# Nanobody mutations against an Acinetobacter GNAT family N-acyltransferase

The target was a GNAT family N-acyltransferase from Acinetobacter: MTEQELDRIGKFRLAQYQRRLPYMLSSLDPDGQDAFDQHSYHFYIQDEQHILAVVRYTPAPFELAQLLQKDQFFAVLTENNQEKTLEISRLIAADTHHYRGLMPALLLYSSLYLSLVGGYRYYITYCRADRAAKFSSFRQNVTQQQFKIPSRGEQHYLLYAGTLSSACWQGIRSAYQRRVKKNHA

The starting nanobody, numbered sequentially along its chain, was: QVQLVESGGGLVQAGASLRLSCAASGSISSLRPPSMGWYRQAPGKQRELVAAILGDDGTINYADSVKGRFTISRDRAKNMVYLQMNSLKPEDTAVYYCNFSRLRRYRRISSWGQGTQVTVSS

All structures were predicted, and every binding outcome was computed from them rather than measured.

1. For glutamate in place of Asp57, in the binder's CDR2, predicted binding to the target was lower. Asp57 had formed a salt bridge with Lys11 on a target helix, and the mutant could not be placed on the target with confidence. Glutamate keeps the charge but carries it one carbon farther out, so the pairing may have depended on reach as well as charge. The starting design remained the running best.

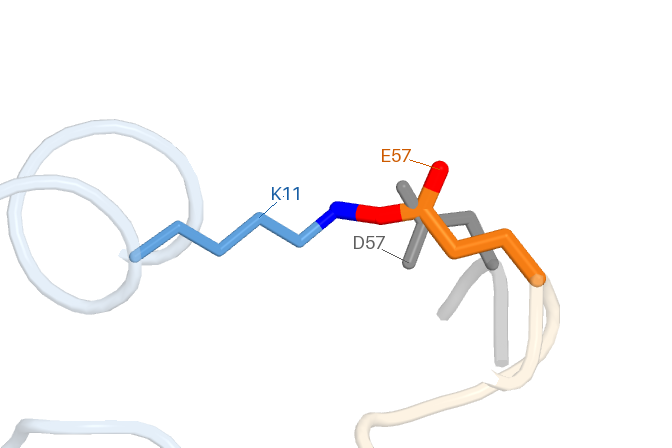
Glutamate in place of Asp57 near target Lys11, with the old side chain gray, the new one orange and the target blue. Only one of the repeated predictions is pictured each time, with dashes for its possible hydrogen bonds; the description keeps to bonds found in a majority of the models.

2. In terms of binding the target, leucine in place of Asn99 in CDR3 was predicted to make the binder inferior to the running best. Asn99 had rested against Pro30 in a target loop, and the mutant had no reliable docked position. Leucine might seem a natural partner for proline, but this proline lies between Asp29 and Asp31, where a polar amide was perhaps easier to accommodate. Asn99 stayed.

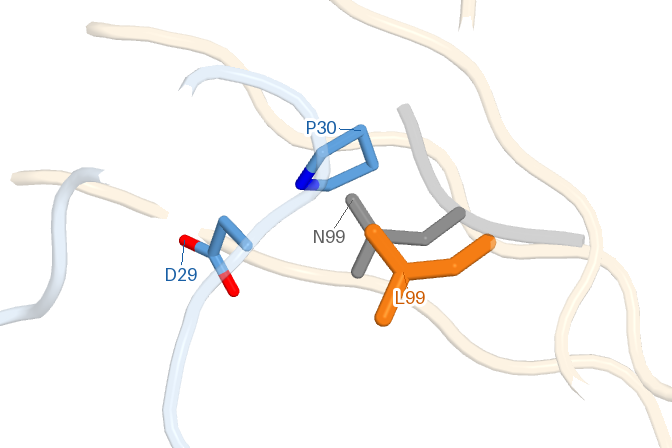
Leucine in place of Asn99, with target Asp29 and Pro30.

3. Predicted affinity after two CDR3 mutations, isoleucine in place of Tyr106 and asparagine in place of Ser110, was reduced. The backbone of Tyr106 had hydrogen-bonded to target Gln38, and Ser110 to target Asp29. The mutant's placement was uncertain. A branched isoleucine could have shifted the backbone, or the longer asparagine could have missed Asp29, but their effects could not be separated. Neither was kept.

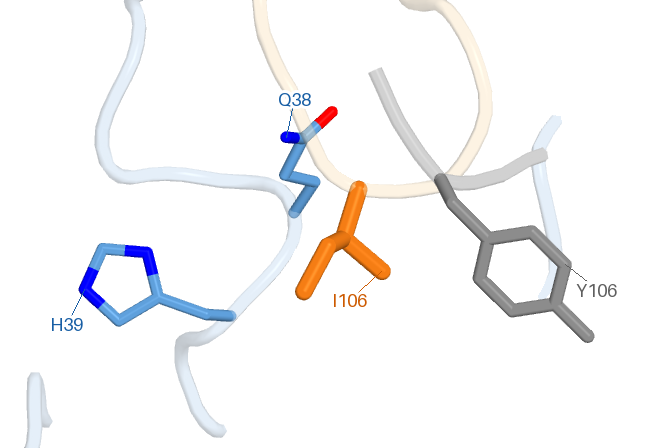
Isoleucine in place of Tyr106, laid onto the earlier design's pose, with target Gln38 and His39.

4. With tyrosine in place of Arg32 in CDR1, modelled binding was lower. Arg32 had made salt bridges with Glu3 and Asp7, which sit a helical turn apart on the target. Tyrosine has no positive charge to offer this acidic pair, which plausibly explained why no convincing complex emerged. The arginine was retained.

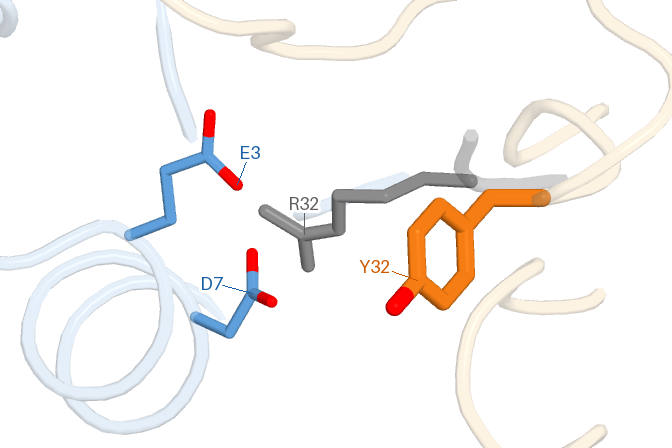
Tyrosine in place of Arg32, with target Glu3 and Asp7.

5. Lysine in place of Pro34, also in CDR1, was predicted to make the binder far superior to the running best. The proline had made no consistent contact, whereas lysine formed salt bridges with target Glu3 and Asp7. Binder Ser35 also gained a hydrogen bond to the backbone of target Asp31. Arg32 lost its bridge to Glu3, and the binder's Gln46 and Tyr106 lost hydrogen bonds to target Gly153 and Gln38, respectively. A long, positive side chain reaching the acidic helix apparently outweighed these losses, and this mutant became the running best.

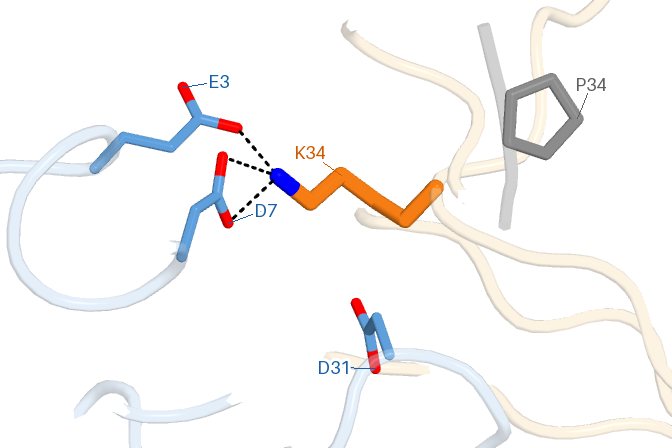
Lysine in place of Pro34, with target Glu3, Asp7 and Asp31.

6. Expected affinity after asparagine in place of Ser35 and phenylalanine in place of Gly37, both in CDR1, was greatly reduced. Ser35 had lain against target Pro30 and Asp31, bonding to the latter's backbone, while Gly37 had only grazed Pro30. No dependable arrangement was found for the mutant. Both mutations added bulk beside the target loop, so crowding was a likely cause, though either could have been responsible. Both were dropped.

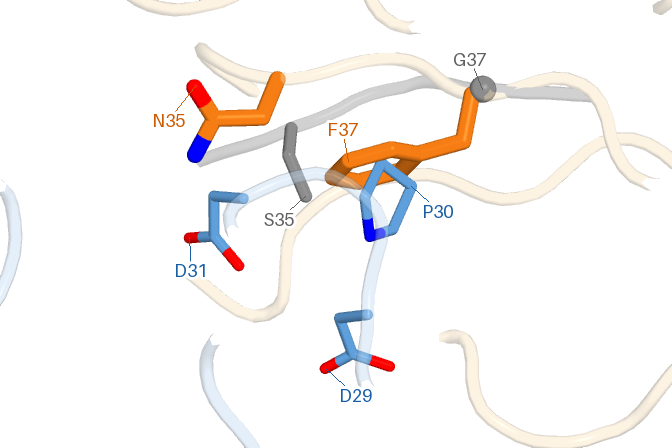
Asparagine in place of Ser35 and phenylalanine in place of Gly37, laid onto the earlier design's pose, with target Asp29, Pro30 and Asp31.

7. For lysine in place of Thr59 in CDR2, together with glycine in place of Ser101 in CDR3, predicted binding was much lower. Thr59 had brushed target Lys11, and Ser101 had packed against target Asp29. The mutant could not be docked with confidence. The new lysine may have repelled Lys11, while glycine removed a packing side chain and may have loosened CDR3. Neither explanation was tested alone, and the running best was unchanged.

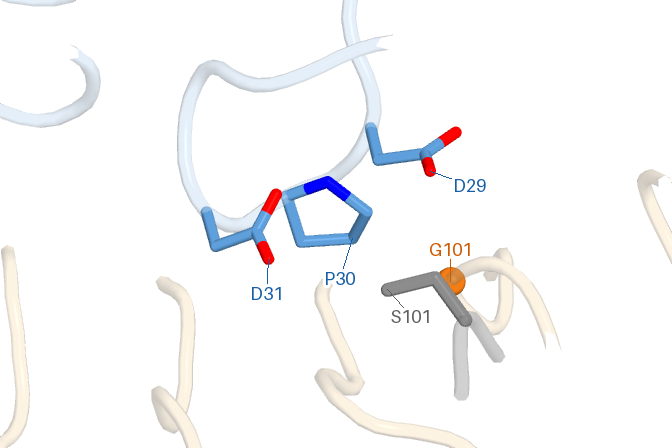
Glycine in place of Ser101, with target Asp29, Pro30 and Asp31.

8. Histidine in place of Ser101 and proline in place of Ser110 were predicted to leave the binder far inferior to the running best. Both serines had met target Asp29, the first by packing and the second through a hydrogen bond, and the mutant's position on the target was unresolved. Histidine needs much more room, and proline cannot donate a hydrogen bond and restricts the backbone. Either could have upset the fit, and the pair was discarded.

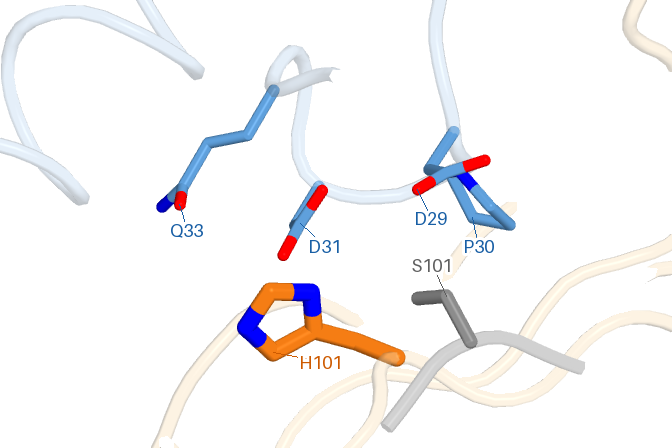
Histidine in place of Ser101, with target Asp29, Pro30, Asp31 and Gln33.

9. Computed affinity after glutamine in place of Asp57 was greatly reduced. The salt bridge with target Lys11 disappeared, and glutamine made no lasting contact of its own. It is both neutral and longer than aspartate. Taken with the earlier glutamate, this suggested that the position needed a negative charge on a short side chain. Asp57 stayed.

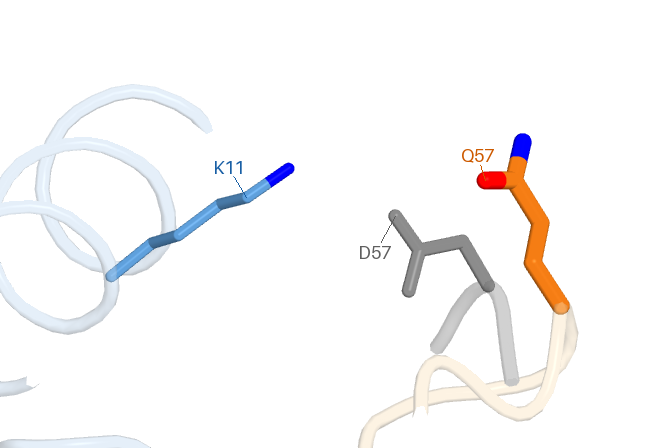
Glutamine in place of Asp57, with target Lys11.

10. For alanine in place of Ser101, predicted binding was higher. Alanine packed against target Asp29 just as serine had, so the contacts did not explain the gain. The hydroxyl was evidently dispensable. A preference for a small side chain would also fit the glycine and histidine mutants, although each of those carried a second mutation. Ala101 joined Lys34 in the running best.

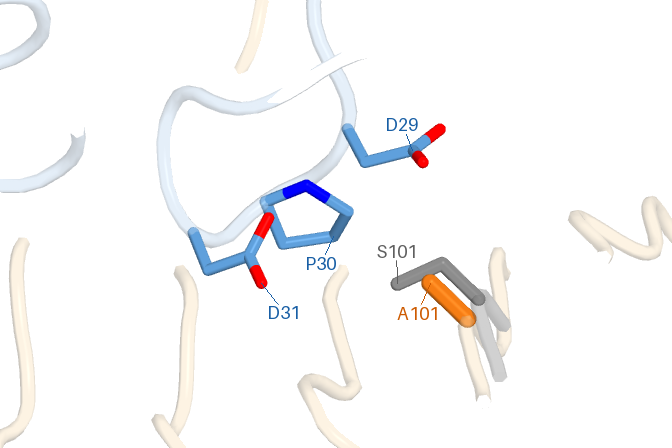
Alanine in place of Ser101, with target Asp29, Pro30 and Asp31.

11. Aspartate in place of Leu54, in CDR2, was expected to make the binder inferior to the running best. Leucine had packed against target Lys11 and Asp31, whereas aspartate hardly reached either. An acid might have paired with Lys11, but no salt bridge formed. The mutation probably gave up useful nonpolar surface while putting a negative charge near Asp31. Leu54 was retained.

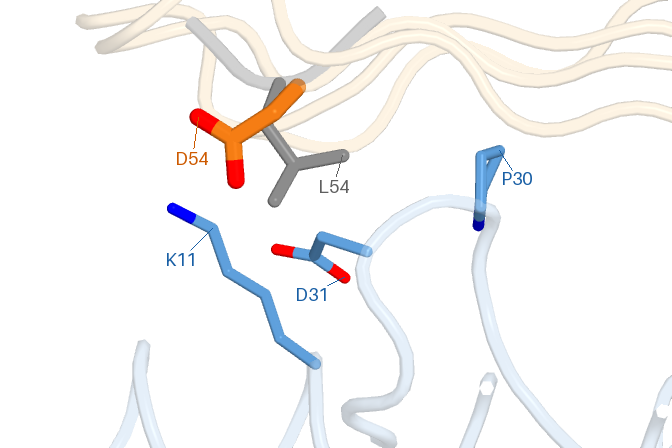
Aspartate in place of Leu54, with target Lys11, Pro30 and Asp31.

12. Modelled affinity after valine in place of Asn61, in CDR2, was reduced. Asparagine had only skimmed target Leu14 and Gln18. Valine packed against Gln18, and binder Gln46 gained a hydrogen bond to the backbone of target Arg152. These added contacts did not account for the decline, a reminder that more contact need not mean a better design. The mutation was not carried forward.

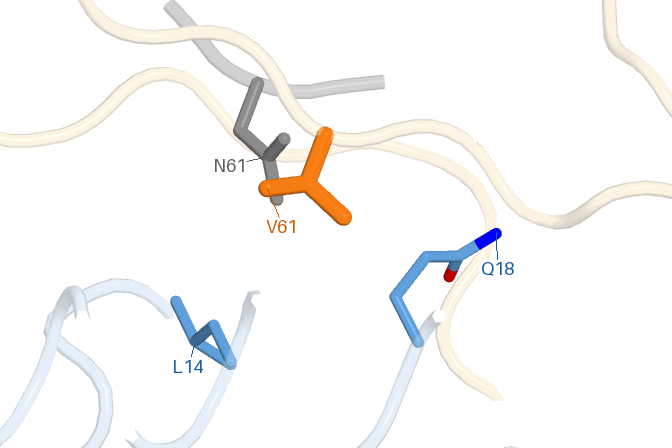
Valine in place of Asn61, with target Leu14 and Gln18.

13. For glycine in place of Ser35 in CDR1, together with serine in place of Leu103 in CDR3, predicted binding was higher. Glycine made only slight contact with target Pro30 and Asp31, where serine had packed. Position 103 exchanged packing on target Gln38 for a hydrogen bond to Glu3. Binder Arg32 gained salt bridges with Glu3 and Asp7, and Lys34 now packed on Asp31. Meanwhile, binder Ala101 lost its packing on target Asp29, and Arg108 lost a hydrogen bond to Gln33 and contact with Ala35. The smaller side chains may have let CDR1 settle against the acidic helix, but neither mutation could be credited alone. Both entered the running best.

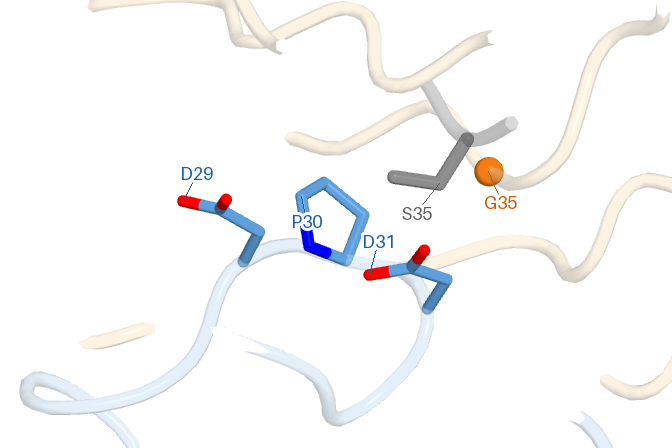
Glycine in place of Ser35, with target Asp29, Pro30 and Asp31.

14. Aspartate in place of Leu54, tried on this new background, was predicted to make the binder far inferior to the running best. Leucine by now packed against target Leu14 as well as Lys11 and Asp31, and the mutant yielded no trustworthy complex. The penalty was larger than before, perhaps because there was more hydrophobic contact to lose. Leu54 stayed.

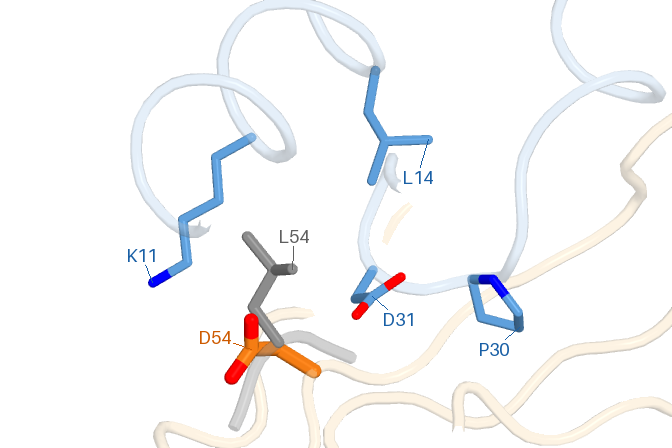
Aspartate in place of Leu54, with target Lys11, Leu14, Pro30 and Asp31.

15. Predicted affinity after glutamate in place of Asp57 and serine in place of Arg107, in CDR3, was greatly reduced. Asp57 had still been bridging to target Lys11, while Arg107 had only glanced off target Gln38. The mutant's docking was uncertain. Glutamate had already fared poorly alone, making it a likely contributor, but loss of the arginine could also have mattered. Neither mutation was kept.

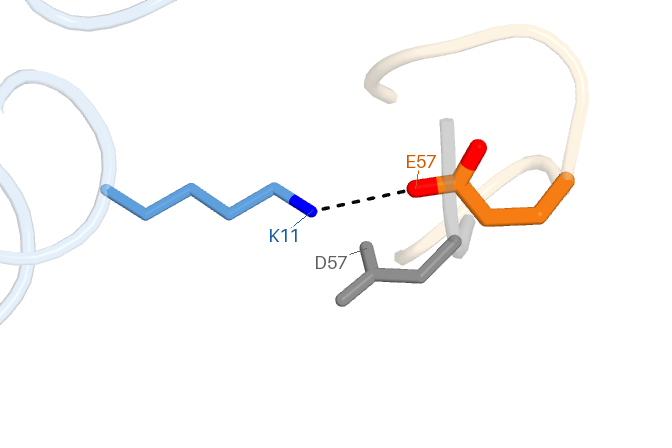
Glutamate in place of Asp57, with target Lys11.

The best design overall came from mutant 13 and carried Lys34, Gly35, Ala101 and Ser103. It had a confidently modelled interface and was predicted to bind far better than the starting nanobody.

Its sequence was: QVQLVESGGGLVQAGASLRLSCAASGSISSLRPKGMGWYRQAPGKQRELVAAILGDDGTINYADSVKGRFTISRDRAKNMVYLQMNSLKPEDTAVYYCNFARSRRYRRISSWGQGTQVTVSS

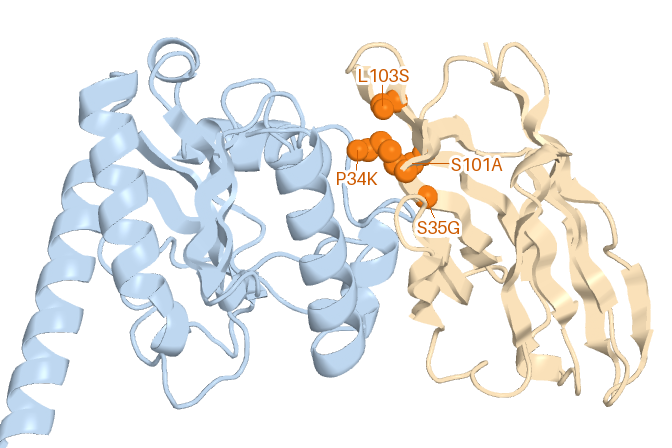
The whole final complex, with the target pale blue, the binder pale orange and the side chains that differ from the start as orange spheres.

Against this target, the predictions favored long, positive side chains at binder positions 32 and 34, facing the helical Glu3 and Asp7. Farther along that helix, they favored a short acid at binder position 57 for Lys11, and a hydrophobic leucine at 54 against Lys11 and Leu14.

Around the target's Asp29, Pro30 and Asp31, the favored design combined small residues with polar partners. The binder's Gly35, Gly37 and Ala101 left room, Asn99 and Ser110 hydrogen-bonded to Asp29, and Arg108 formed salt bridges with both aspartates. Binder Ser103 added a hydrogen bond to target Glu3, though it and Gly35 were supported only as a pair. Framework residues Tyr39, Gln46, Arg47 and Leu49 also met the target, at Leu25 to Pro30 and Ser151 to Gly153, but were never varied.

The predictions disfavored removing the positive charge at binder position 32, lengthening the side chain at 57, placing an acid at 54, and putting hydrophobic residues at 61 or 99. Less certainly, because the evidence came from double mutants, they also argued against added bulk at 35, 37 and 101, a positive charge at 59, and replacing Ser110.